Designing a minibinder against a bacterial MEKHLA domain-containing protein

The target is a bacterial MEKHLA domain-containing protein, and the sequence used here may cover just one of its domains.

Target sequence: MSLKNEHILLKQIDDCFLALNGKKLPSPPNISDRYQWLHENAPYSILAQNANVDSYFIYANKYALSCFKYSKEEILSIPSRFSAAIENRHERDLLFNKVAIEGIVYNYKGERVDKFENSFTIHDTIVWQLQNSNGDVWGQGALFWREEKQRPDWYFDV

Starting minibinder, 63 residues: MISFEEFRRRVRATRRRYRRIFREAVATGEYTEEIARKLGLTLDSLKEFAEAYQGNKDYRLSD

Predicted starting complex, target first:
Amino acid sequence: MSLKNEHILLKQIDDCFLALNGKKLPSPPNISDRYQWLHENAPYSILAQNANVDSYFIYANKYALSCFKYSKEEILSIPSRFSAAIENRHERDLLFNKVAIEGIVYNYKGERVDKFENSFTIHDTIVWQLQNSNGDVWGQGALFWREEKQRPDWYFDV
Amino acid sequence: MISFEEFRRRVRATRRRYRRIFREAVATGEYTEEIARKLGLTLDSLKEFAEAYQGNKDYRLSD
């Protein structure tokens, strides 16, 4: 996927977040290229999956890739359910069912697995519907933090 | 091409409609293929979530 197409997709993900959340995806003020920062430098994960019955990841920022230990090509090639151990997949399904009804879900905490089957906790997770102007859902977006620690000041100001 | 404000209004309206449909289904206990389709769920997923919702309202925060 070209850099231009990746920024277009990230903008669409952010627009859905803004519409549901009321504020754009968090970033420091006065950034010259906000979408580059969200992709390359954000200290939190940004992910998206498509709306297929067996959904696949369609976007991951650099932070997300480092959490899951996949290359960009690898993560876009797997069903998104592989990010959770089998015993956690039903709970993950219930999360997305809630998102389908509520549109956006906050304060989720859960267990995920990386490429090497090592488990880790995702904290302060937000998951939201990705829809077009006709109301057709084309996927779900998510952001999460790896650690239970004080967030940057700009996280609450946007 | 619609404005972002119109887009936001449509997104929020979809969210309100879906919540209403779901709450009505739970209130009556009637889960149908039509309701599931309107919510973008399978019937099994709708029933499963409705059961989880009624049994543990905090389940998503305590996971």
């Amino acid at each position: 996927m070209s850099l231009k197409n990746e920024h277009i997709l990230l903008k669409q993900i952010d627009d859905c977040f803004l519409a549901l959340n009321g504020k754009k995806l968090p970033s420091p003020p006065n950034i010259s290229d906000r979408y580059q920062w969200l992709h390359e430098n954000a200290p939190y994960s940004i992910l998206a999956q498509n709306a297929n019955v067996d959904s696949y990841f369609i976007y991951a920022n650099k932070y997300a890739l480092s959490c899951f230990k996949y290359s960009k090509e690898e993560i876009l090639s797997i069903p998104s359910r592989f990010s959770a151990a089998i015993e956690n997949r039903h709970e993950r399904d219930l999360l997305f069912n809630k998102v389908a009804i509520e549109g956006i879900v906050y304060n989720y905490k859960g267990e995920r697995v990386d490429k090497f089957e090592n488990s880790f906790t995702i904290h302060d997770t937000i998951v939201w519907q990705l829809q077009n102007s006709n109301g057709d859902v084309w996927g779900q977006g998510a952001l999460f933090w790896r650690e239970e620690k004080q967030r940057p000041d700009w996280y609450f100001d946007v | 091409m619609i404005s972002f404000e119109e887009f936001r209004r449509r997104v929020r309206a979809t969210r309100r409609r879906y919540r209403r449909i779901f709450r009505e289904a739970v209130a009556t206990g009637e889960y149908t293929e039509e309701i599931a389709r309107k919510l973008g769920l399978t019937l099994d997923s709708l029933k499963e979530f409705a059961e989880a919702y009624q049994g543990n309202k905090d389940y998503r925060l305590s996971d």

The site spans two helical stretches of the target, D15 to L20 and H90 to E102, along with a strand and loop around Q131 to S133. It mixes nonpolar side chains, such as A19, L20, L94 and I101, with charged ones, such as D15, K98 and E102. Helix 1 of the binder runs from the first stretch to the end of the second, while helix 3 and nearby loops cover target H90 to I101.

Every structure and binding outcome here comes from prediction, and none from measurement. Each round mutates the baseline, meaning the best design so far, and mutations always refer to the binder.

1. Carrying F4Q, the binder is predicted to hold the target about as well as the baseline does. Binder F4, in helix 1, rests against target D15, L18 and A19, whereas glutamine only grazes target K11, D15 and L18. Binder R8 picks up a contact with target L18, which may offset the missing ring. The mutation is not kept.

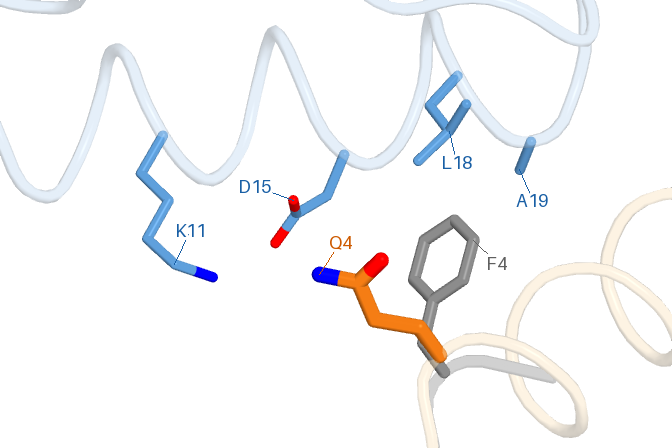
F4Q beside target K11, D15, L18 and A19, with the old side chain in gray, the new one in orange and target residues in blue. Dashes in these pictures mark polar contacts in a single prediction; a bond that most other predictions lack is treated as absent in the text.

2. Introduced into the baseline, V11W produces a large loss in predicted binding. Binder V11, in helix 1, sits among target A19, L20 and Q131. Tryptophan gives up A19 and reaches target Q129, while binder F7 loses target C16. Binder R15 and R19 gain salt bridges to target E102, but these do not compensate. The likely problem is bulk, with the indole disturbing how the helix seats. V11 stays.

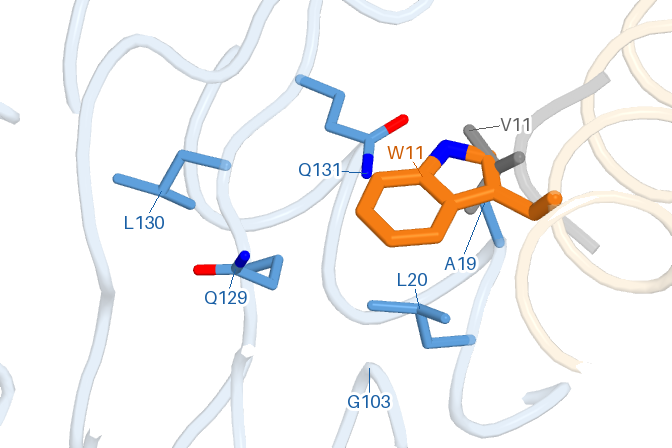
V11W among target A19, L20, Q129 and Q131.

3. The computed outcome of R10Q, V11S and Y59R is a large loss of target engagement. In the baseline, binder R10 hydrogen-bonds to the backbone of target S133, V11 meets target A19, L20 and Q131, and Y59 lies against target L94. The variant cannot be placed reliably, so its contacts are unknown. A small, polar serine plausibly suits valine's niche poorly, but any of the three could be responsible. None is kept.

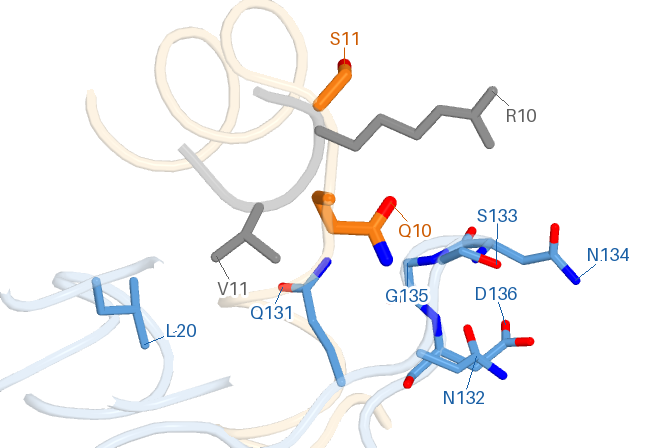
V11S and R10Q laid onto the baseline's pose, near target L20, Q131 and S133.

4. For V11I, L41R and E48Q, the model expects binding to fall sharply. Again there is no dependable placement. Binder L41, in a loop, normally nestles against target N97, A100 and I101, and binder E48, in helix 3, hydrogen-bonds to target H90. Arginine would bring charge to a largely nonpolar patch, isoleucine adds bulk and glutamine removes a charge. These effects cannot be separated, and the baseline stands.

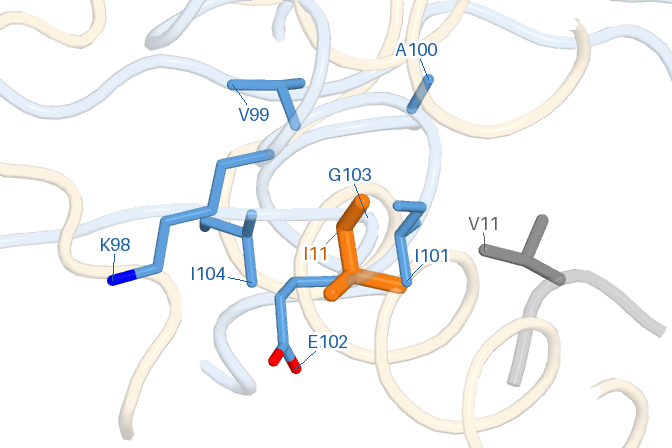
V11I laid onto the baseline's pose, with target K98 to I104.

5. In the presence of V11I, S45A and Y59R, modelled binding appears diminished. Isoleucine retains valine's target partners, and alanine skims target N97 as serine does. Arginine at binder position 59, however, loses tyrosine's contact with target L94 and finds no lasting replacement, although binder E48 now reaches that leucine. The lost aromatic contact or a tighter fit at position 11 may explain the decline. All three are dropped.

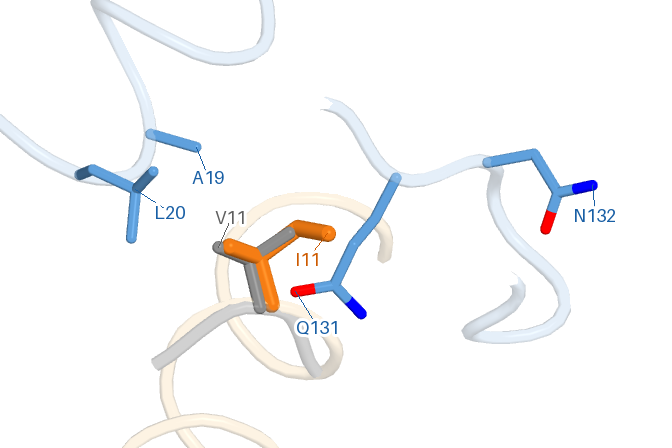
V11I beside target A19, L20, Q131 and N132.

6. Carrying R15L, F22M and R60L, the binder forms a predicted interaction far weaker than the baseline's. Binder R15, in helix 1, spans target L20, E102 and G103, and the shorter, uncharged leucine loses E102. Methionine preserves the contact of binder F22 with target I101, while position 60 loses a faint contact with target K98. Binder R19 and Y59 also slip off target I101 and L94, respectively. Removing a positive charge beside target E102 is one plausible cause. The baseline is unchanged.

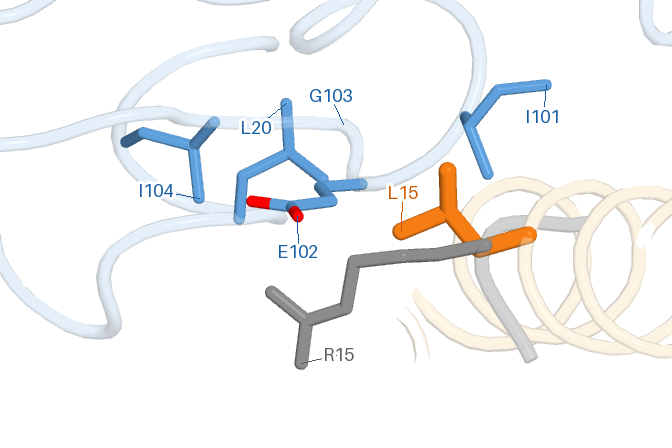
R15L near target L20, I101, E102 and G103.

7. Introduced together, R10Y, V11G and D63Y produce a large loss in predicted binding. No trustworthy bound arrangement emerges. Binder D63 has no stable target partner to lose, so suspicion falls on helix 1. Tyrosine replaces the arginine that bonds to target S133, and glycine both removes the side chain facing target L20 and tends to destabilize helices. None is carried forward.

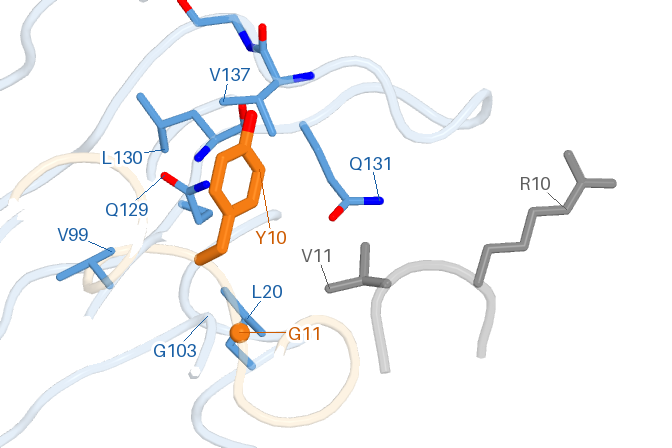
R10Y and V11G laid onto the baseline's pose, with target L20, Q129, Q131 and V137.

8. The predicted outcome of F4W, R15L and S45N is a loss of engagement. Tryptophan keeps only target L18 from phenylalanine's partners, and neighboring binder F7 loses target C16 and A19. Leucine this time touches target E102 but misses L20 and G103, while asparagine stays at the fringe of target N97. In both variants containing it, binder L15 covers only part of arginine's footprint, which suggests that reach matters, though neither isolates it. The set is discarded.

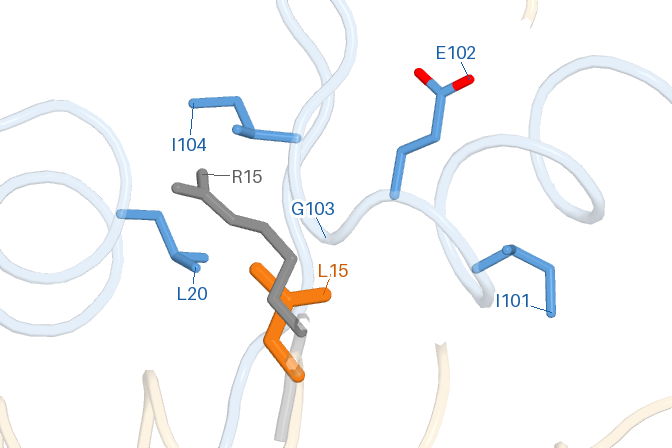
R15L with target L20 and I101 to I104.

9. For D63L, the model expects binding to hold. Neither aspartate nor leucine at the binder's C-terminus settles against the target, so the added nonpolar surface apparently goes unused. Elsewhere, binder R15 trades its contact with target G103 for a hydrogen bond to the backbone of target E102, and binder R19 leaves target I101. D63 is retained.

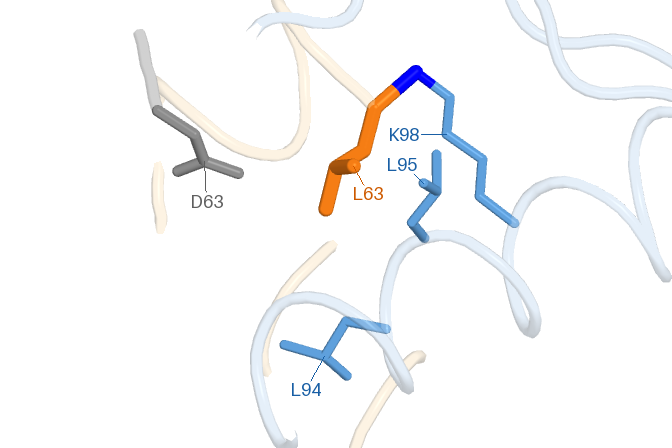
D63L, with the old binder laid onto the new pose, near target L94, L95 and K98.

10. With R60L alone, computed binding appears unaffected. Binder R60, in the terminal loop, only brushes target K98, and leucine instead leans on target E102. Binder Y59 loses target L94 at no net cost. This points toward R15L or F22M as the source of the loss in round 6. The baseline stays.

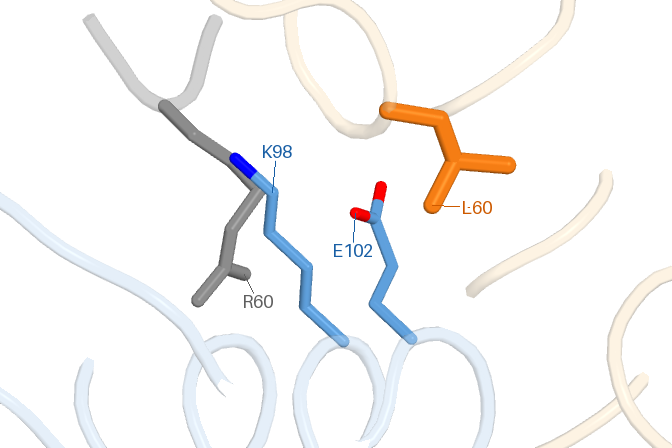
R60L, with the old binder laid onto the new pose, beside target K98 and E102.

11. Carrying R60M, the binder forms an interaction predicted to roughly match the baseline's. The light touch on target K98 becomes a backbone hydrogen bond, and binder R15 and R19 shift as in round 9. Since arginine, leucine and methionine fare alike, the side chain at position 60 seems to matter little. The mutation is not adopted.

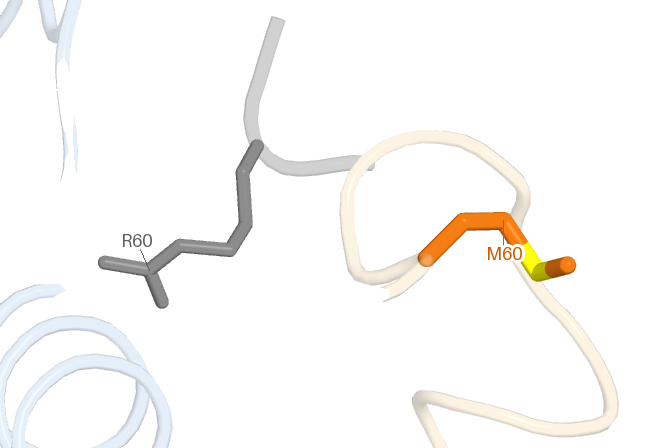
R60M, with the old binder laid onto the new pose and no target residue close enough to draw.

12. Introduced into the baseline, Y18K produces a gain in predicted binding. Binder Y18, in helix 1, lies against target I101, whereas lysine makes only glancing contacts with target A100, I101, Q129 and V137. The clearer change is next door: binder R15 and R19 both form salt bridges with target E102, and R15 also bonds to its backbone. Removing the ring may let the helix settle better, and positive charge may suit the nearby glutamate. The same bridges appear in round 2, so they are not sufficient alone. Y18K joins the baseline.

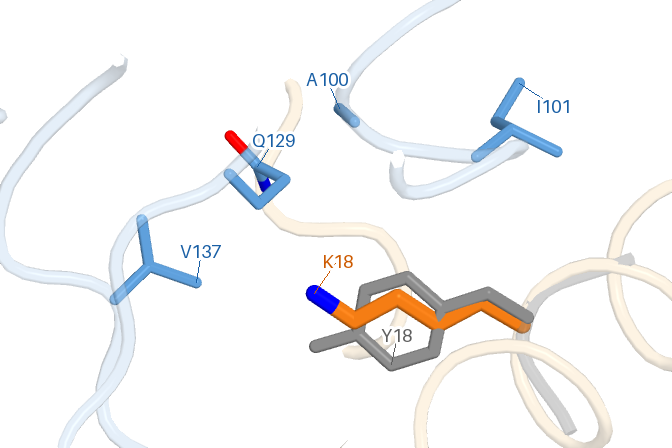
Y18K among target A100, I101, Q129 and V137.

13. The modelled outcome of F4R, G40D and G55K is essentially no change in engagement. Arginine keeps phenylalanine's contact with target L18 and forms a salt bridge with target D15, but it also approaches the target's positive K11 and K24, so attraction and repulsion may cancel. Neither glycine has a lasting target partner. Aspartate at binder position 40 now meets target V137, while lysine at 55 remains unengaged. The baseline still carries only Y18K.

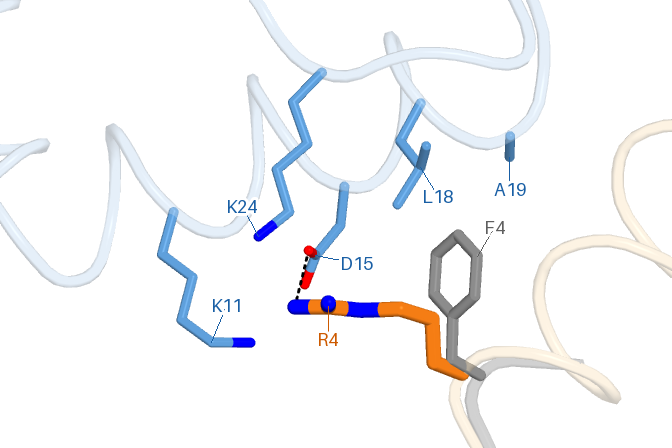
F4R near target K11, D15, L18, A19 and K24.

14. For R19K, G40D and E48A, the model expects binding to rise. Lysine keeps arginine's contact with target I101 but loses the salt bridge to target E102, as does binder R15. Alanine gives up the hydrogen bond to target H90, and aspartate again reaches target V137. Meanwhile, binder K18 rests on target I101 and bonds to the backbone of target A100, and binder S45 gains a backbone hydrogen bond with target N97. Closer seating along this target helix may outweigh the lost polar contacts, but no single mutation can be credited. All three enter the baseline.

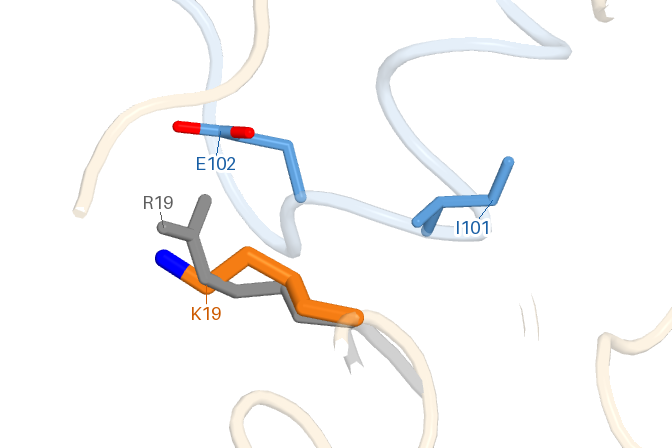
R19K beside target I101 and E102.

15. In the presence of S62F, predicted binding appears diminished. In the current baseline, binder S62 ties the terminal loop to target E102 through backbone and side-chain hydrogen bonds. Phenylalanine has no hydroxyl and lies against target K98 instead. That contact, even with a new one between binder K19 and target E102, seems a poor exchange for the bonds. S62 stays.

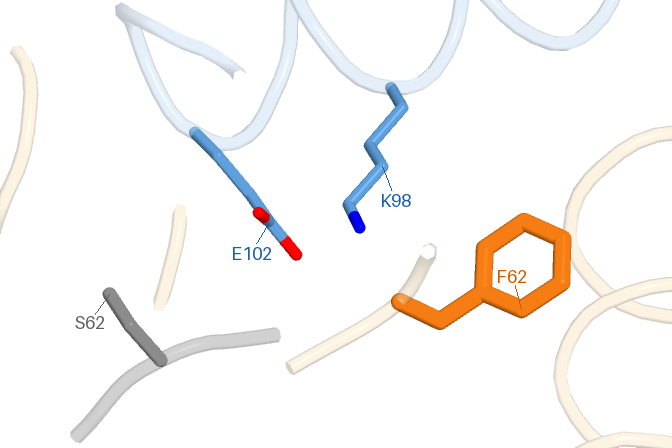
S62F, with the old binder laid onto the new pose, near target K98 and E102.

16. Carrying M1G, the binder is expected to bind about as strongly as the baseline. Neither methionine nor glycine at the N-terminus engages the target consistently, so removing the side chain presumably takes nothing from the interface. M1 is retained.

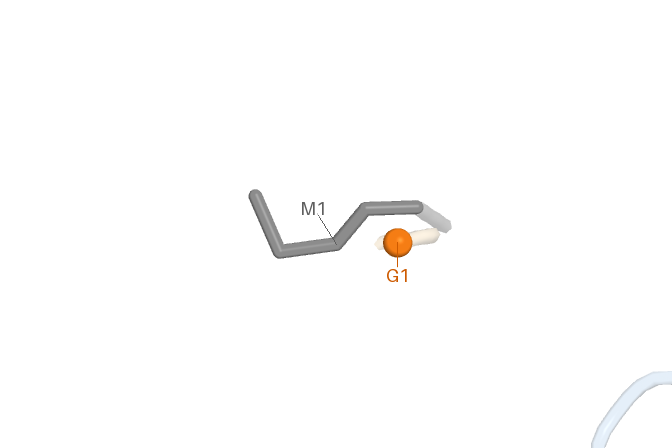
M1G, with no target residue near enough to be shown.

17. Introduced into the baseline, T14R produces no net change in computed binding. Binder T14, in helix 1, only just reaches target Q131. Arginine hydrogen-bonds to that glutamine and to the backbone of target S133, and also touches target G135. These added contacts do not explain the flat result. The mutation is not kept.

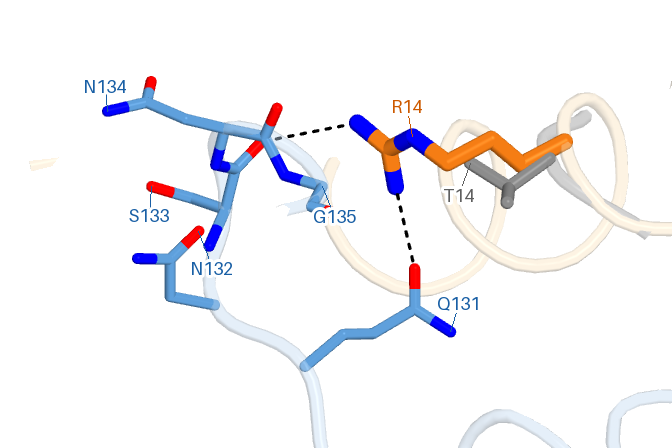
T14R alongside target Q131 to G135.

The best design is the one from round 14, which carries Y18K, R19K, G40D and E48A and is predicted, with a confidently modelled interface, to bind far better than the start.

Final sequence: MISFEEFRRRVRATRRRKKRIFREAVATGEYTEEIARKLDLTLDSLKAFAEAYQGNKDYRLSD

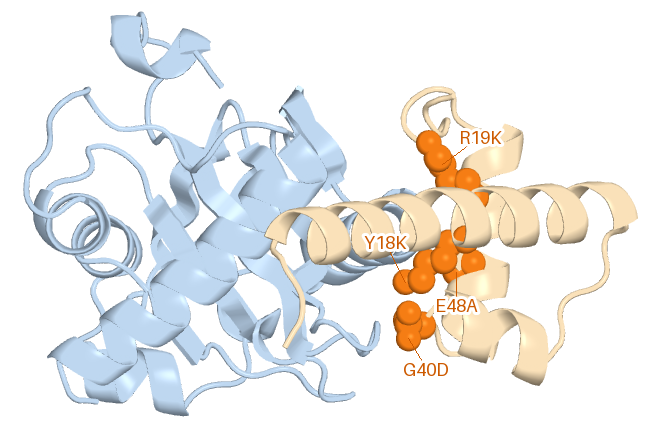
The final complex, with the target in pale blue, the binder in pale orange and the side chains changed from the start as orange spheres.

The predictions favor an interface built on binder helix 1. Its F7 and V11 cover the surface around target A19, L20 and Q131, while its R10, R12 and R15 hydrogen-bond to the target backbone at S133, A19 and E102. Position 11 appears to need a compact nonpolar side chain: tryptophan is harmful alone, and serine, glycine and isoleucine occur only in losing combinations. Position 15 seems to suit a long, positive side chain, though that evidence also comes from combinations.

Around target N97 to I101, the favored design keeps nonpolar binder F22, L41 and F49, and has lysine in place of tyrosine at position 18, the only gain traced to a single mutation. Binder K19, D40 and A48 are favored as a group, and a small hydrogen-bonding residue at binder position 62 suits target E102. Binder positions 1, 14, 60 and 63 tolerate the single mutations tried, as does position 4 with glutamine. The predictions argue against bulky aromatics at binder positions 11 and 62 and, less certainly, against leucine at 15 or arginine at 41 and 59.